Interface mutations in an antibody Fv against a Dictyostelium lipoyl-binding domain

The target is the lipoyl-binding domain of putative glycine cleavage system H protein 3 from Dictyostelium discoideum: TCTLGITKYASDQLKSIVNINLPDLNSTITRKQPFGNIESTKTVADLFSDVDGKAVLLNSDVIVDPTIVSHSPEDKGWLIKME

The starting Fv is: VH: QVQLQQSGADLVRPGASVKLSCTASGFSIADKLIHWVKQRPEQGLEWIGRILALNGNTKYAPKFQDKATLTADTSSNTAYLQLSSLTSEDTAVYYCGRIYRDASWGQGTTLTVSS VL: DIVMTQSQKLMSTSVGDRVSITCKASQIVLSQVAWYQQKPGQSPKPLIYLASFRYTGVPDRFTGSGSGTDFTLTINNVQSDDLADYFCLQYRYRPFTFGAGTKLELK

Folding the sequences together gives this model.
């Protein structure tokens, strides 16, 4: 099981995060393919996994409040867990 | 099976308002963005906006800011598009859908605005 | 707003041919482009996202390519079922914008 999120550097580059779109639970995640995206004020950025797997848990906290990713990207701002 | 079922065709008079519905099955709309698109033969496809049902967060294309209102009801798993002050320019087919990796679109609702 | 230009409104082809439909963005959109197929009386059907990734169920003969501003949908070994309108969509910047479409028909 591994946890996917974005780095503090990536979070800082996105500025105002207004929404986070995550895959459906139990969906297949393929390396080099986007698993979701982050909306900022004007733009959308795709999210990629370094590994293949299945999304087994989604962070509902960041879906409800995307600013958690801005404030705590490498701790509370995790996005999905995979197997 | 993921499906988005839209309300039936509607004929309305200029000046009125209408509320179009989009009901999901096979997934919950609560934590998903539902987008709305307008299609006219001469104008093609136009993105209206999108809503996250869980918190009501909306974004609109500027040209629809004063025309469209997006709402959603998680208990009925339904998203809504309300169009106000209807004119003949609002005659179109309206689609709801998900975009990005998990795209799925409803069958469309034909709206006719006629006196 | 970003303009997505599909320079060919209509393309005539034959079954078995290879067809390329182009789409040009007025600004850089990285690879955040999708392609849709639409037949008369039907909703748009998703084909490609992120310029090159096929949605589940889309045949391998549909391929997408490009990045930045220039994007191409290629249909290899065209079949009669592929005769439809094709639209590109950029989803990098709001408002999201569609190309005007390219109609593919038989010669």
């Amino acid at each position: 099981t591994c946890t996917l999120g974005i780095t503090k550097y990536a979070s800082d580059q996105l500025k105002s995060i207004v929404n986070i779109n995550l895959p459906d639970l139990n969906s297949t995640i393929t390396r080099k393919q986007p698993f979701g995206n982050i909306e900022s004020t004007k733009t959308v950025a795709d999210l990629f996994s370094d590994v293949d797997g299945k999304a087994v848990l989604l962070n509902s906290d960041v879906i409800v409040d995307p600013t958690i990713v801005s404030h705590s990207p490498e701790d509370k701002g995790w996005l999905i867990k995979m197997e | 099976q993921v499906q988005l079922q839209q309300s039936g065709a509607d004929l309305v008079r200029p000046g009125a308002s209408v509320k179009l519905s989009c009901t999901a099955s096979g997934f919950s709309i609560a934590d998903k963005l539902i987008h709305w698109v307008k299609q006219r033969p001469e104008q093609g496809l136009e993105w209206i906006g999108r809503i996250l049902a869980l918190n009501g967060n909306t974004k609109y294309a500027p040209k629809f800011q004063d025309k469209a209102t997006l709402t959603a009801d998680t208990s009925s798993n339904t998203a809504y598009l309300q169009l106000s002050s209807l004119t003949s320019e609002d005659t179109a087919v309206y689609y709801c859908g998900r975009i990005y990796r998990d795209a799925s679109w409803g069958q469309g609702t034909t709206l006719t605005v006629s006196s | 707003d970003i303009v997505m230009t599909q320079s060919q409104k209509l393309m005539s082809t034959s079954v078995g041919d290879r067809v390329s439909i182009t789409c040009k963005a007025s600004q850089i959109v990285l690879s955040q482009v999708a392609w849709y197929q639409q037949k008369p009386g039907q909703s748009p059907k998703p084909l490609i996202y992120l310029a090159s990734f096929r949605y589940t169920g889309v045949p391998d003969r549909f391929t997408g390519s490009g990045s930045g501003t220039d994007f191409t949908l290629t249909i290899n070994n065209v079949q009669s079922d592929d005769l439809a309108d094709y639209f590109c969509l950029q989803y990098r910047y709001r408002p999201f914008t569609f190309g005007a479409g390219t109609k593919l028909e038989l010669k």

Binder residues carry the prefix H: (heavy chain) or L: (light chain), target residues carry none, and numbering is sequential along each chain. All structures and binding effects are computed and have not been tested experimentally.

The site combines the acidic Asp24, Glu39 and Asp46 with nonpolar patches at Pro34 and Phe48, at Val44, and at Ile63 and Val64. Initially, H:Lys32 and H:Arg98 form salt bridges with Asp24, and H:Arg50 and L:Arg94 with Glu39, while the CDR-L3 backbone hydrogen-bonds to that of Lys42 and Val44.

Design 1, H:Asn55Lys + H:Asn57Asp + L:Tyr91Arg + L:Arg94Phe, is modelled as a much stronger binder and becomes the running best. In CDR-H2, two asparagines that only graze the target give way to hydrogen-bond partners for Asn19, and H:Lys55 also reaches Val64 and the Val18 backbone. In CDR-L3, L:Arg91 turns a marginal contact into a salt bridge with Asp46, while L:Phe94 trades its predecessor's salt bridge for packing against Glu39 and Lys42 through Val44. Charge pairing and burial may both contribute, but no mutation is isolated.

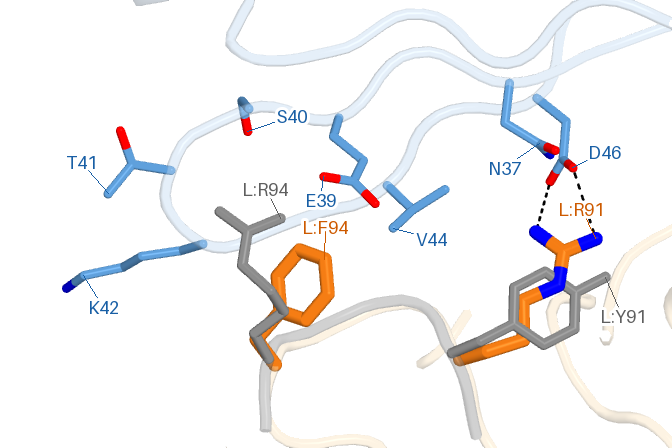
L:Arg94Phe and L:Tyr91Arg near Glu39, Lys42, Val44 and Asp46, with old side chains gray, new ones orange and target residues blue. Each close-up shows one of several predicted models, with close polar atoms joined by dashes; the discussion ignores those that don't recur across predictions.

Design 2, H:Arg101Thr + L:Arg91Tyr + L:Tyr93Phe + L:Phe96Tyr, is flagged for a large predicted affinity loss and is dropped. No reliable complex emerges, so the new contacts are unknown. Losing the Asp46 salt bridge is a plausible cause, although the residues contacting Thr28, Phe35, Thr43 and Val44 change too.

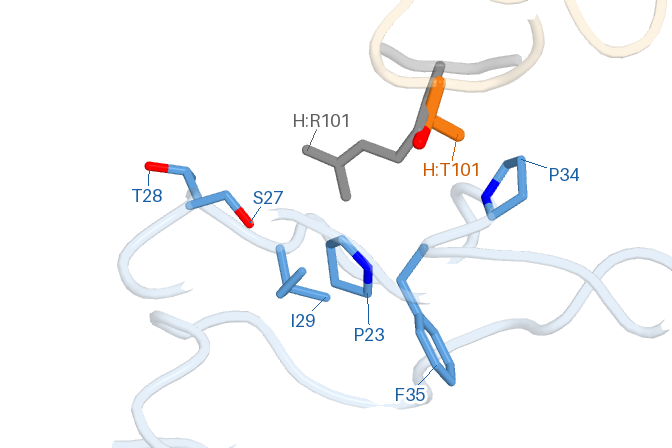
H:Arg101Thr near Thr28, Pro34 and Phe35.

With L:Leu50Phe in place in design 3, predicted binding rises, giving a new running best. This CDR-L2 position keeps its packing against Pro34 and Phe48 and now also reaches Asp46. The broader aromatic ring probably covers the proline and phenylalanine patch more fully than leucine does.

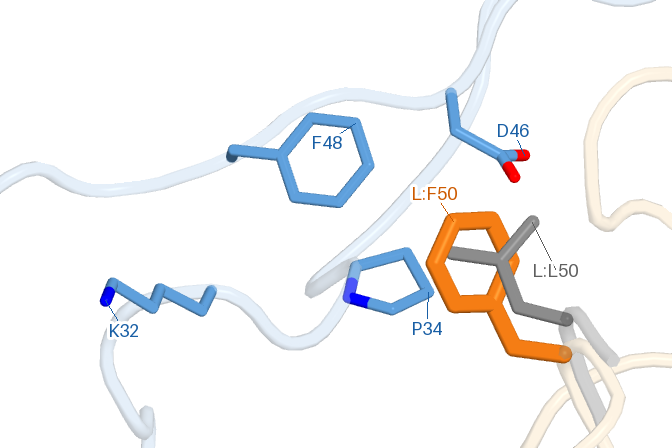
L:Leu50Phe beside Pro34, Asp46 and Phe48.

For design 4, H:Tyr100Glu + L:Phe53Trp + L:Arg91Ile + L:Tyr93Asn, the model indicates impaired binding, and the running best stands. H:Glu100 and L:Asn93 replace aromatic packing with hydrogen bonds to Asn37 and Thr43, respectively, and L:Trp53 extends from Gln33 to Thr30 and Lys32. L:Ile91, however, cannot pair with Asp46 and scarcely reaches Val44, which may outweigh the additions.

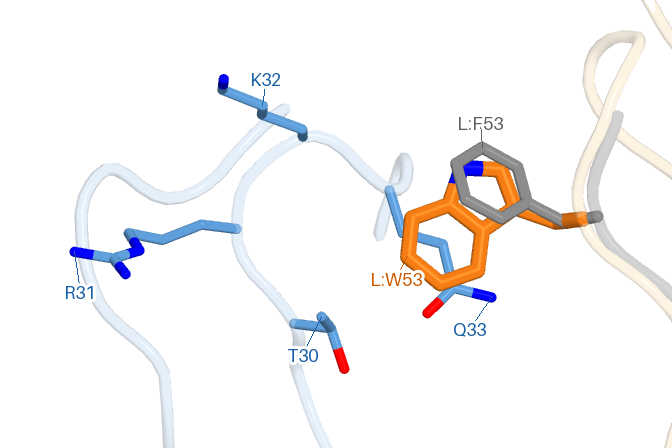
L:Phe53Trp beside Thr30, Lys32 and Gln33.

Design 5, H:Asp102Gln, has essentially no predicted effect on binding and is not kept. Glutamine rests against Asp24, where the CDR-H3 aspartate places a like charge. Removing that charge looks sensible, but the repulsion is apparently too mild to matter.

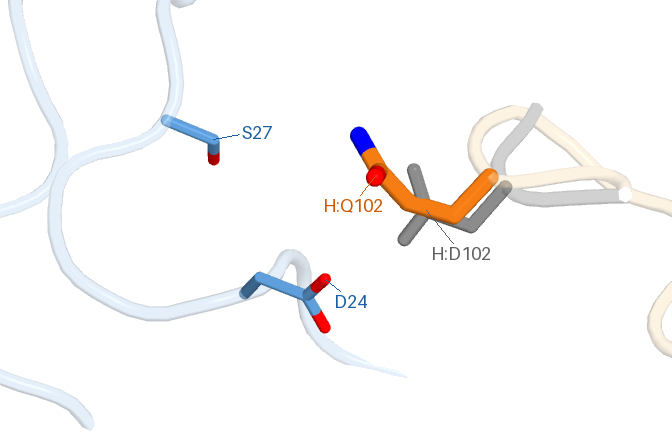
H:Asp102Gln near Asp24 and Ser27.

Design 6, H:Leu33Pro, modelled with the target, seems no different as a binder and is set aside. Proline in CDR-H1 packs against Asn21, which leucine only brushes, and H:Leu52 meets Asn19. These gains may be offset as H:Lys55 loses its hydrogen bonds and H:Asp31 leaves Ile63.

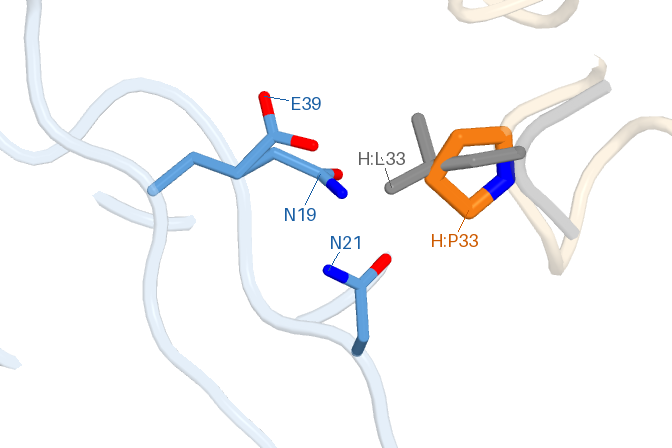
H:Leu33Pro near Asn19, Asn21 and Glu39.

Design 7, H:Tyr100Phe, registers as about neutral for predicted affinity and is not adopted. Without its hydroxyl, the CDR-H3 ring shifts its contacts from Asn37 to Pro34, Phe35 and Gly36, apparently an even exchange.

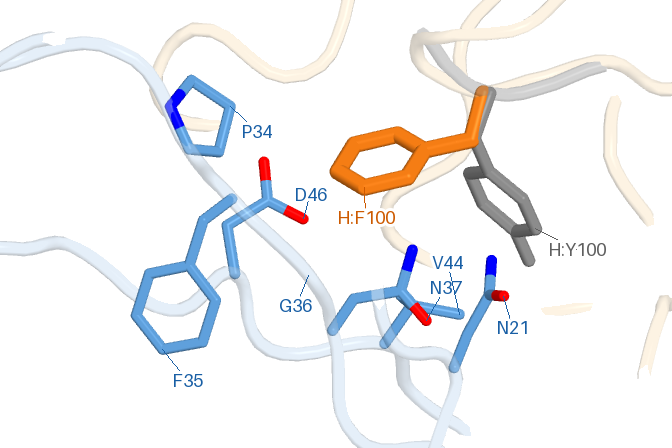
H:Tyr100Phe beside Pro34, Phe35, Gly36 and Asn37.

With H:Arg50Thr in design 8, predicted binding falls sharply, so arginine stays. The variant cannot be placed reliably on the target. Threonine is short and uncharged, and because it is the only change, the result suggests that the salt bridge from CDR-H2 to Glu39 anchors the interface.

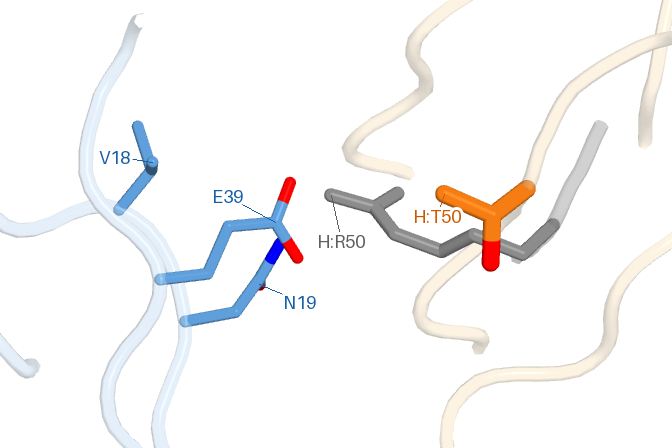
H:Arg50Thr near Val18, Asn19 and Glu39.

For design 9, H:Arg50Ser + H:Lys55Asn + L:Gln32Tyr + L:Tyr93Ala, the model returns severely impaired binding, and the set is discarded. Again the binding geometry is uncertain. Removing H:Arg50 could suffice, as in design 8, so little can be concluded about the accompanying changes opposite Asn19, Asp46 and Thr43.

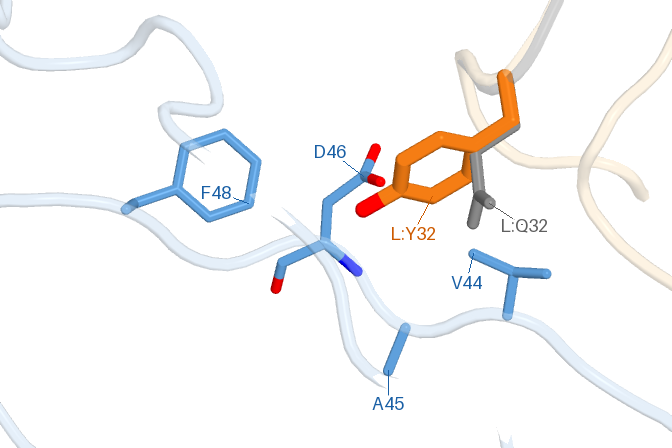
L:Gln32Tyr, superimposed on the earlier design's pose, near Val44, Asp46 and Phe48.

Design 10, L:Phe50Pro + L:Phe53His + L:Arg92Phe + L:Tyr93Arg, is predicted to weaken binding and is not retained. L:Pro50 keeps Pro34 but loses Asp46 and Phe48, and the unchanged L:Arg91 loses its salt bridge. L:His53 gains a hydrogen bond to Gln33, and L:Phe92 and L:Arg93 lie against Thr43, but these seem not to repay the disruption around Asp46.

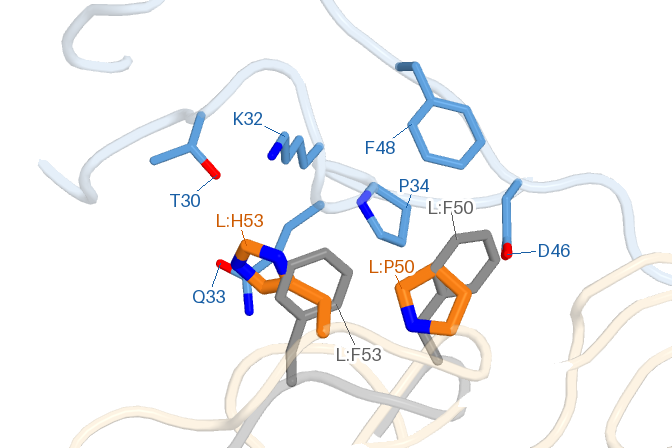
L:Phe50Pro and L:Phe53His near Gln33, Pro34, Asp46 and Phe48.

Design 11, H:Asp31Met + H:Thr58Ile + H:Arg101Thr + L:Tyr93Phe, appears a stronger binder in the modelled complex and becomes the running best. H:Met31 in CDR-H1 adds Ser60 to the Ile63 contact, and its flexible nonpolar chain may suit this helical surface. H:Thr101 exchanges contacts with Thr28 and Phe35 for packing against Pro34, L:Phe93 stays on Thr43, and position H:58 has no persistent contact before or after. Credit cannot be apportioned, but H:Arg101Thr and L:Tyr93Phe also occur in design 2, which points to L:Arg91Tyr or L:Phe96Tyr as the liability there.

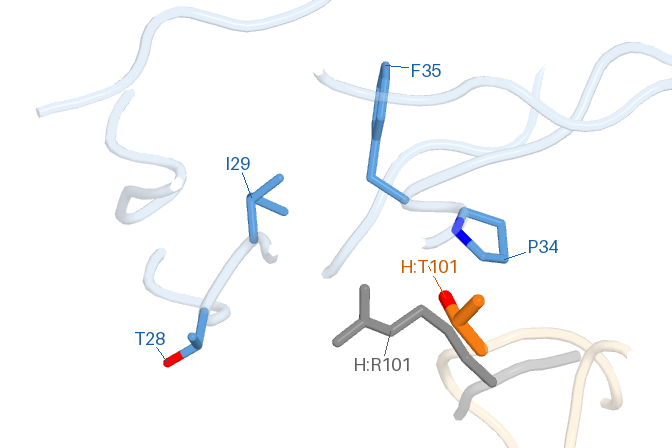
H:Arg101Thr with Thr28, Ile29, Pro34 and Phe35.

Design 12, L:Arg92Trp, shows little change in computed affinity and is not kept. Tryptophan preserves the backbone hydrogen bond to Val44 and adds packing along Thr43 through Ala45. The contacts do not explain why this brings no benefit.

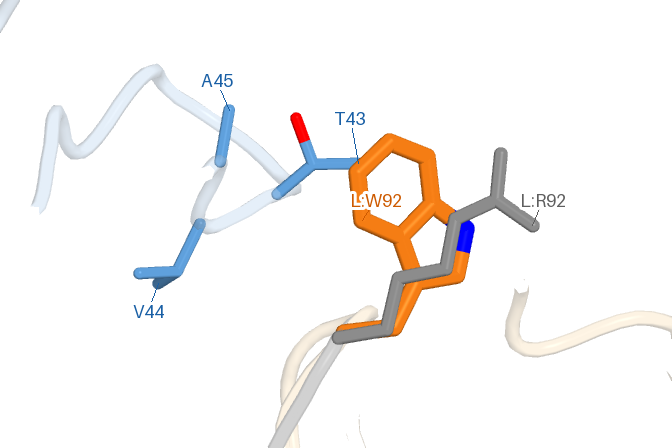
L:Arg92Trp beside Thr43, Val44 and Ala45.

With H:Asp57Tyr in design 13, predicted binding falls, and aspartate is retained. Tyrosine only skims the surface and loses the hydrogen bond to Asn19, while nearby H:Lys55 loses its own bonds to Val18 and Asn19. The bulky ring seems to disturb a shared polar network.

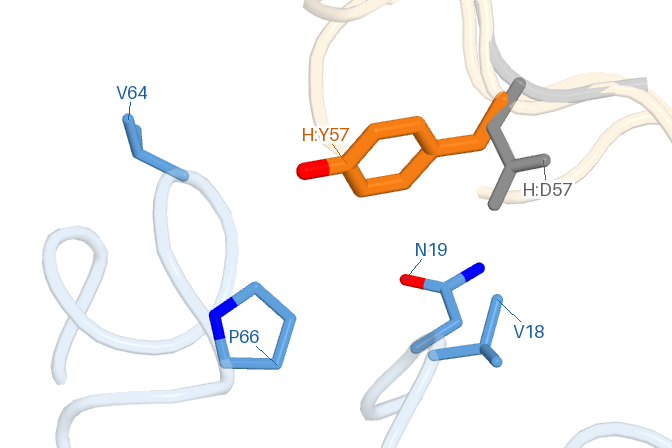
H:Asp57Tyr near Val18, Asn19, Val64 and Pro66.

For design 14, L:Arg92His, modelled binding is essentially unaltered, and the running best stands. Histidine adds contacts with Thr43 and the Val44 backbone while keeping the main-chain hydrogen bond. Together with design 12, this suggests that the backbone matters more here than the side chain.

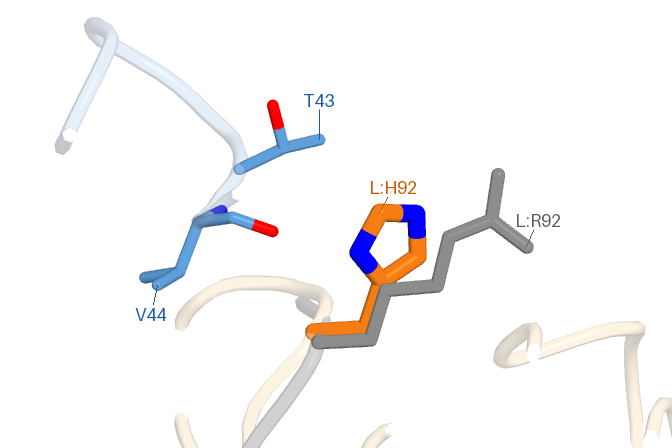
L:Arg92His beside Thr43 and Val44.

Design 15, H:Leu33Phe + H:Asp57Met + L:Phe50Leu + L:Phe94Leu, greatly weakens predicted binding and is dropped. No dependable structure is available to interpret. The set enlarges a marginal contact residue, removes a partner of Asn19, reverses design 3 and takes away the ring lying against Glu39 and Val44, so several losses may combine.

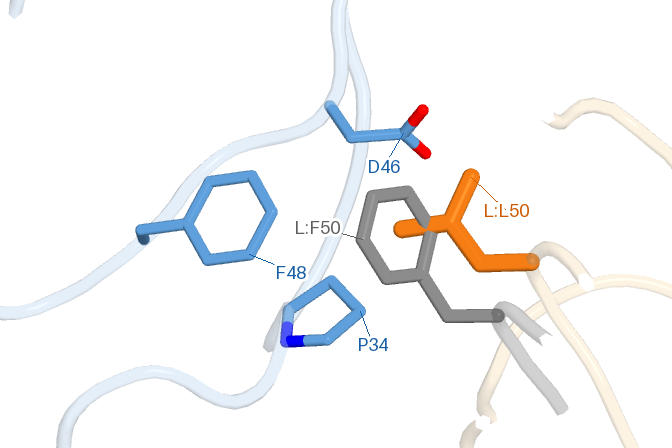
L:Phe50Leu near Pro34, Asp46 and Phe48.

Design 16, H:Lys55Leu, is modelled as a weaker binder, so lysine stays. Leucine still packs against Val64 but cannot hydrogen-bond to Asn19 or the Val18 backbone. Lysine probably suits this position because it offers both an aliphatic stem and a donor at its tip.

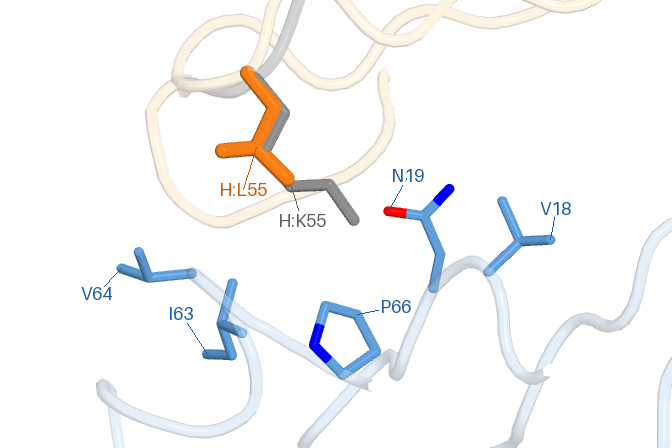
H:Lys55Leu near Val18, Asn19 and Val64.

Design 17, H:Thr101Phe + H:Asp102Arg + L:Phe53Asp + L:Arg92Lys, is flagged for a predicted affinity loss and is not adopted. H:Phe101 and L:Asp53 both give up Pro34, although the aspartate hydrogen-bonds to Gln33. H:Arg102 forms no salt bridge with nearby Asp24, and L:Lys92 keeps the backbone bond to Val44. Reduced packing around Pro34 is a plausible explanation.

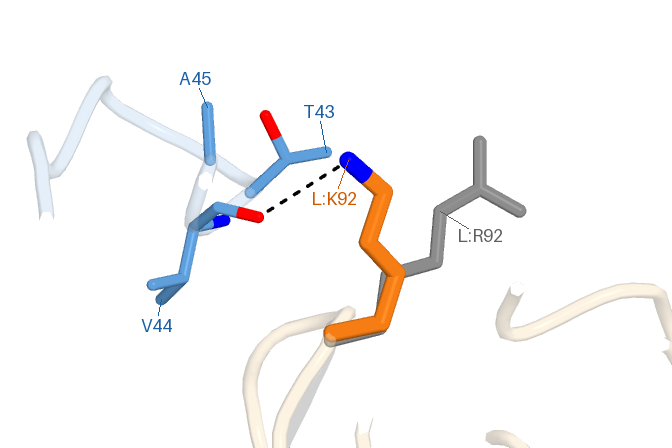
L:Arg92Lys beside Thr43, Val44 and Ala45.

The overall best is design 11, which includes the mutations of designs 1 and 3 and is predicted to bind far better than the starting Fv: VH: QVQLQQSGADLVRPGASVKLSCTASGFSIAMKLIHWVKQRPEQGLEWIGRILALKGDIKYAPKFQDKATLTADTSSNTAYLQLSSLTSEDTAVYYCGRIYTDASWGQGTTLTVSS VL: DIVMTQSQKLMSTSVGDRVSITCKASQIVLSQVAWYQQKPGQSPKPLIYFASFRYTGVPDRFTGSGSGTDFTLTINNVQSDDLADYFCLQRRFFPFTFGAGTKLELK

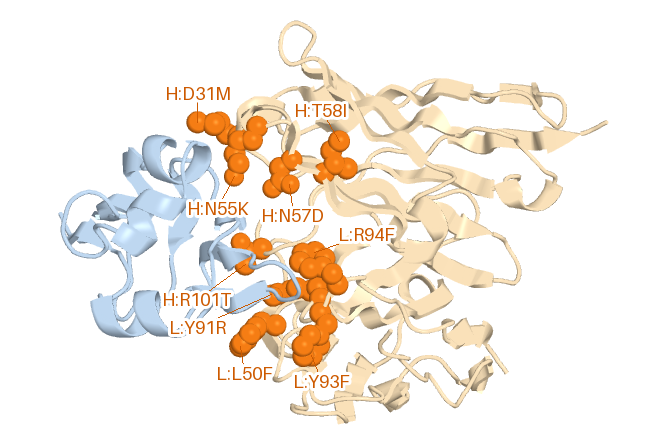
The final complex, with the target pale blue, the binder pale orange and side chains that differ from the start as orange spheres.

The predictions favor a binder that meets the target's acidic residues with long basic side chains: H:Arg50 for Glu39, L:Arg91 for Asp46, and H:Lys32 and H:Arg98 for Asp24. Of these, only H:Arg50 is tested alone. They also favor the hydrogen-bonding pair H:Lys55 and H:Asp57 at Asn19, and an aromatic L:Phe50 over Pro34 and Phe48. Packing by L:Phe94 against Glu39 and Val44, H:Met31 against Ile63, and L:Phe53 and H:Thr101 against Pro34 is supported only by combined mutations. Position L:92 tolerates varied side chains with its backbone bond to Val44 intact. The changes to avoid, by these predictions, are those that remove the charge partners of Glu39 or Asp46, put hydrophobic residues into the Asn19 network, or thin the packing around Pro34 and Phe48.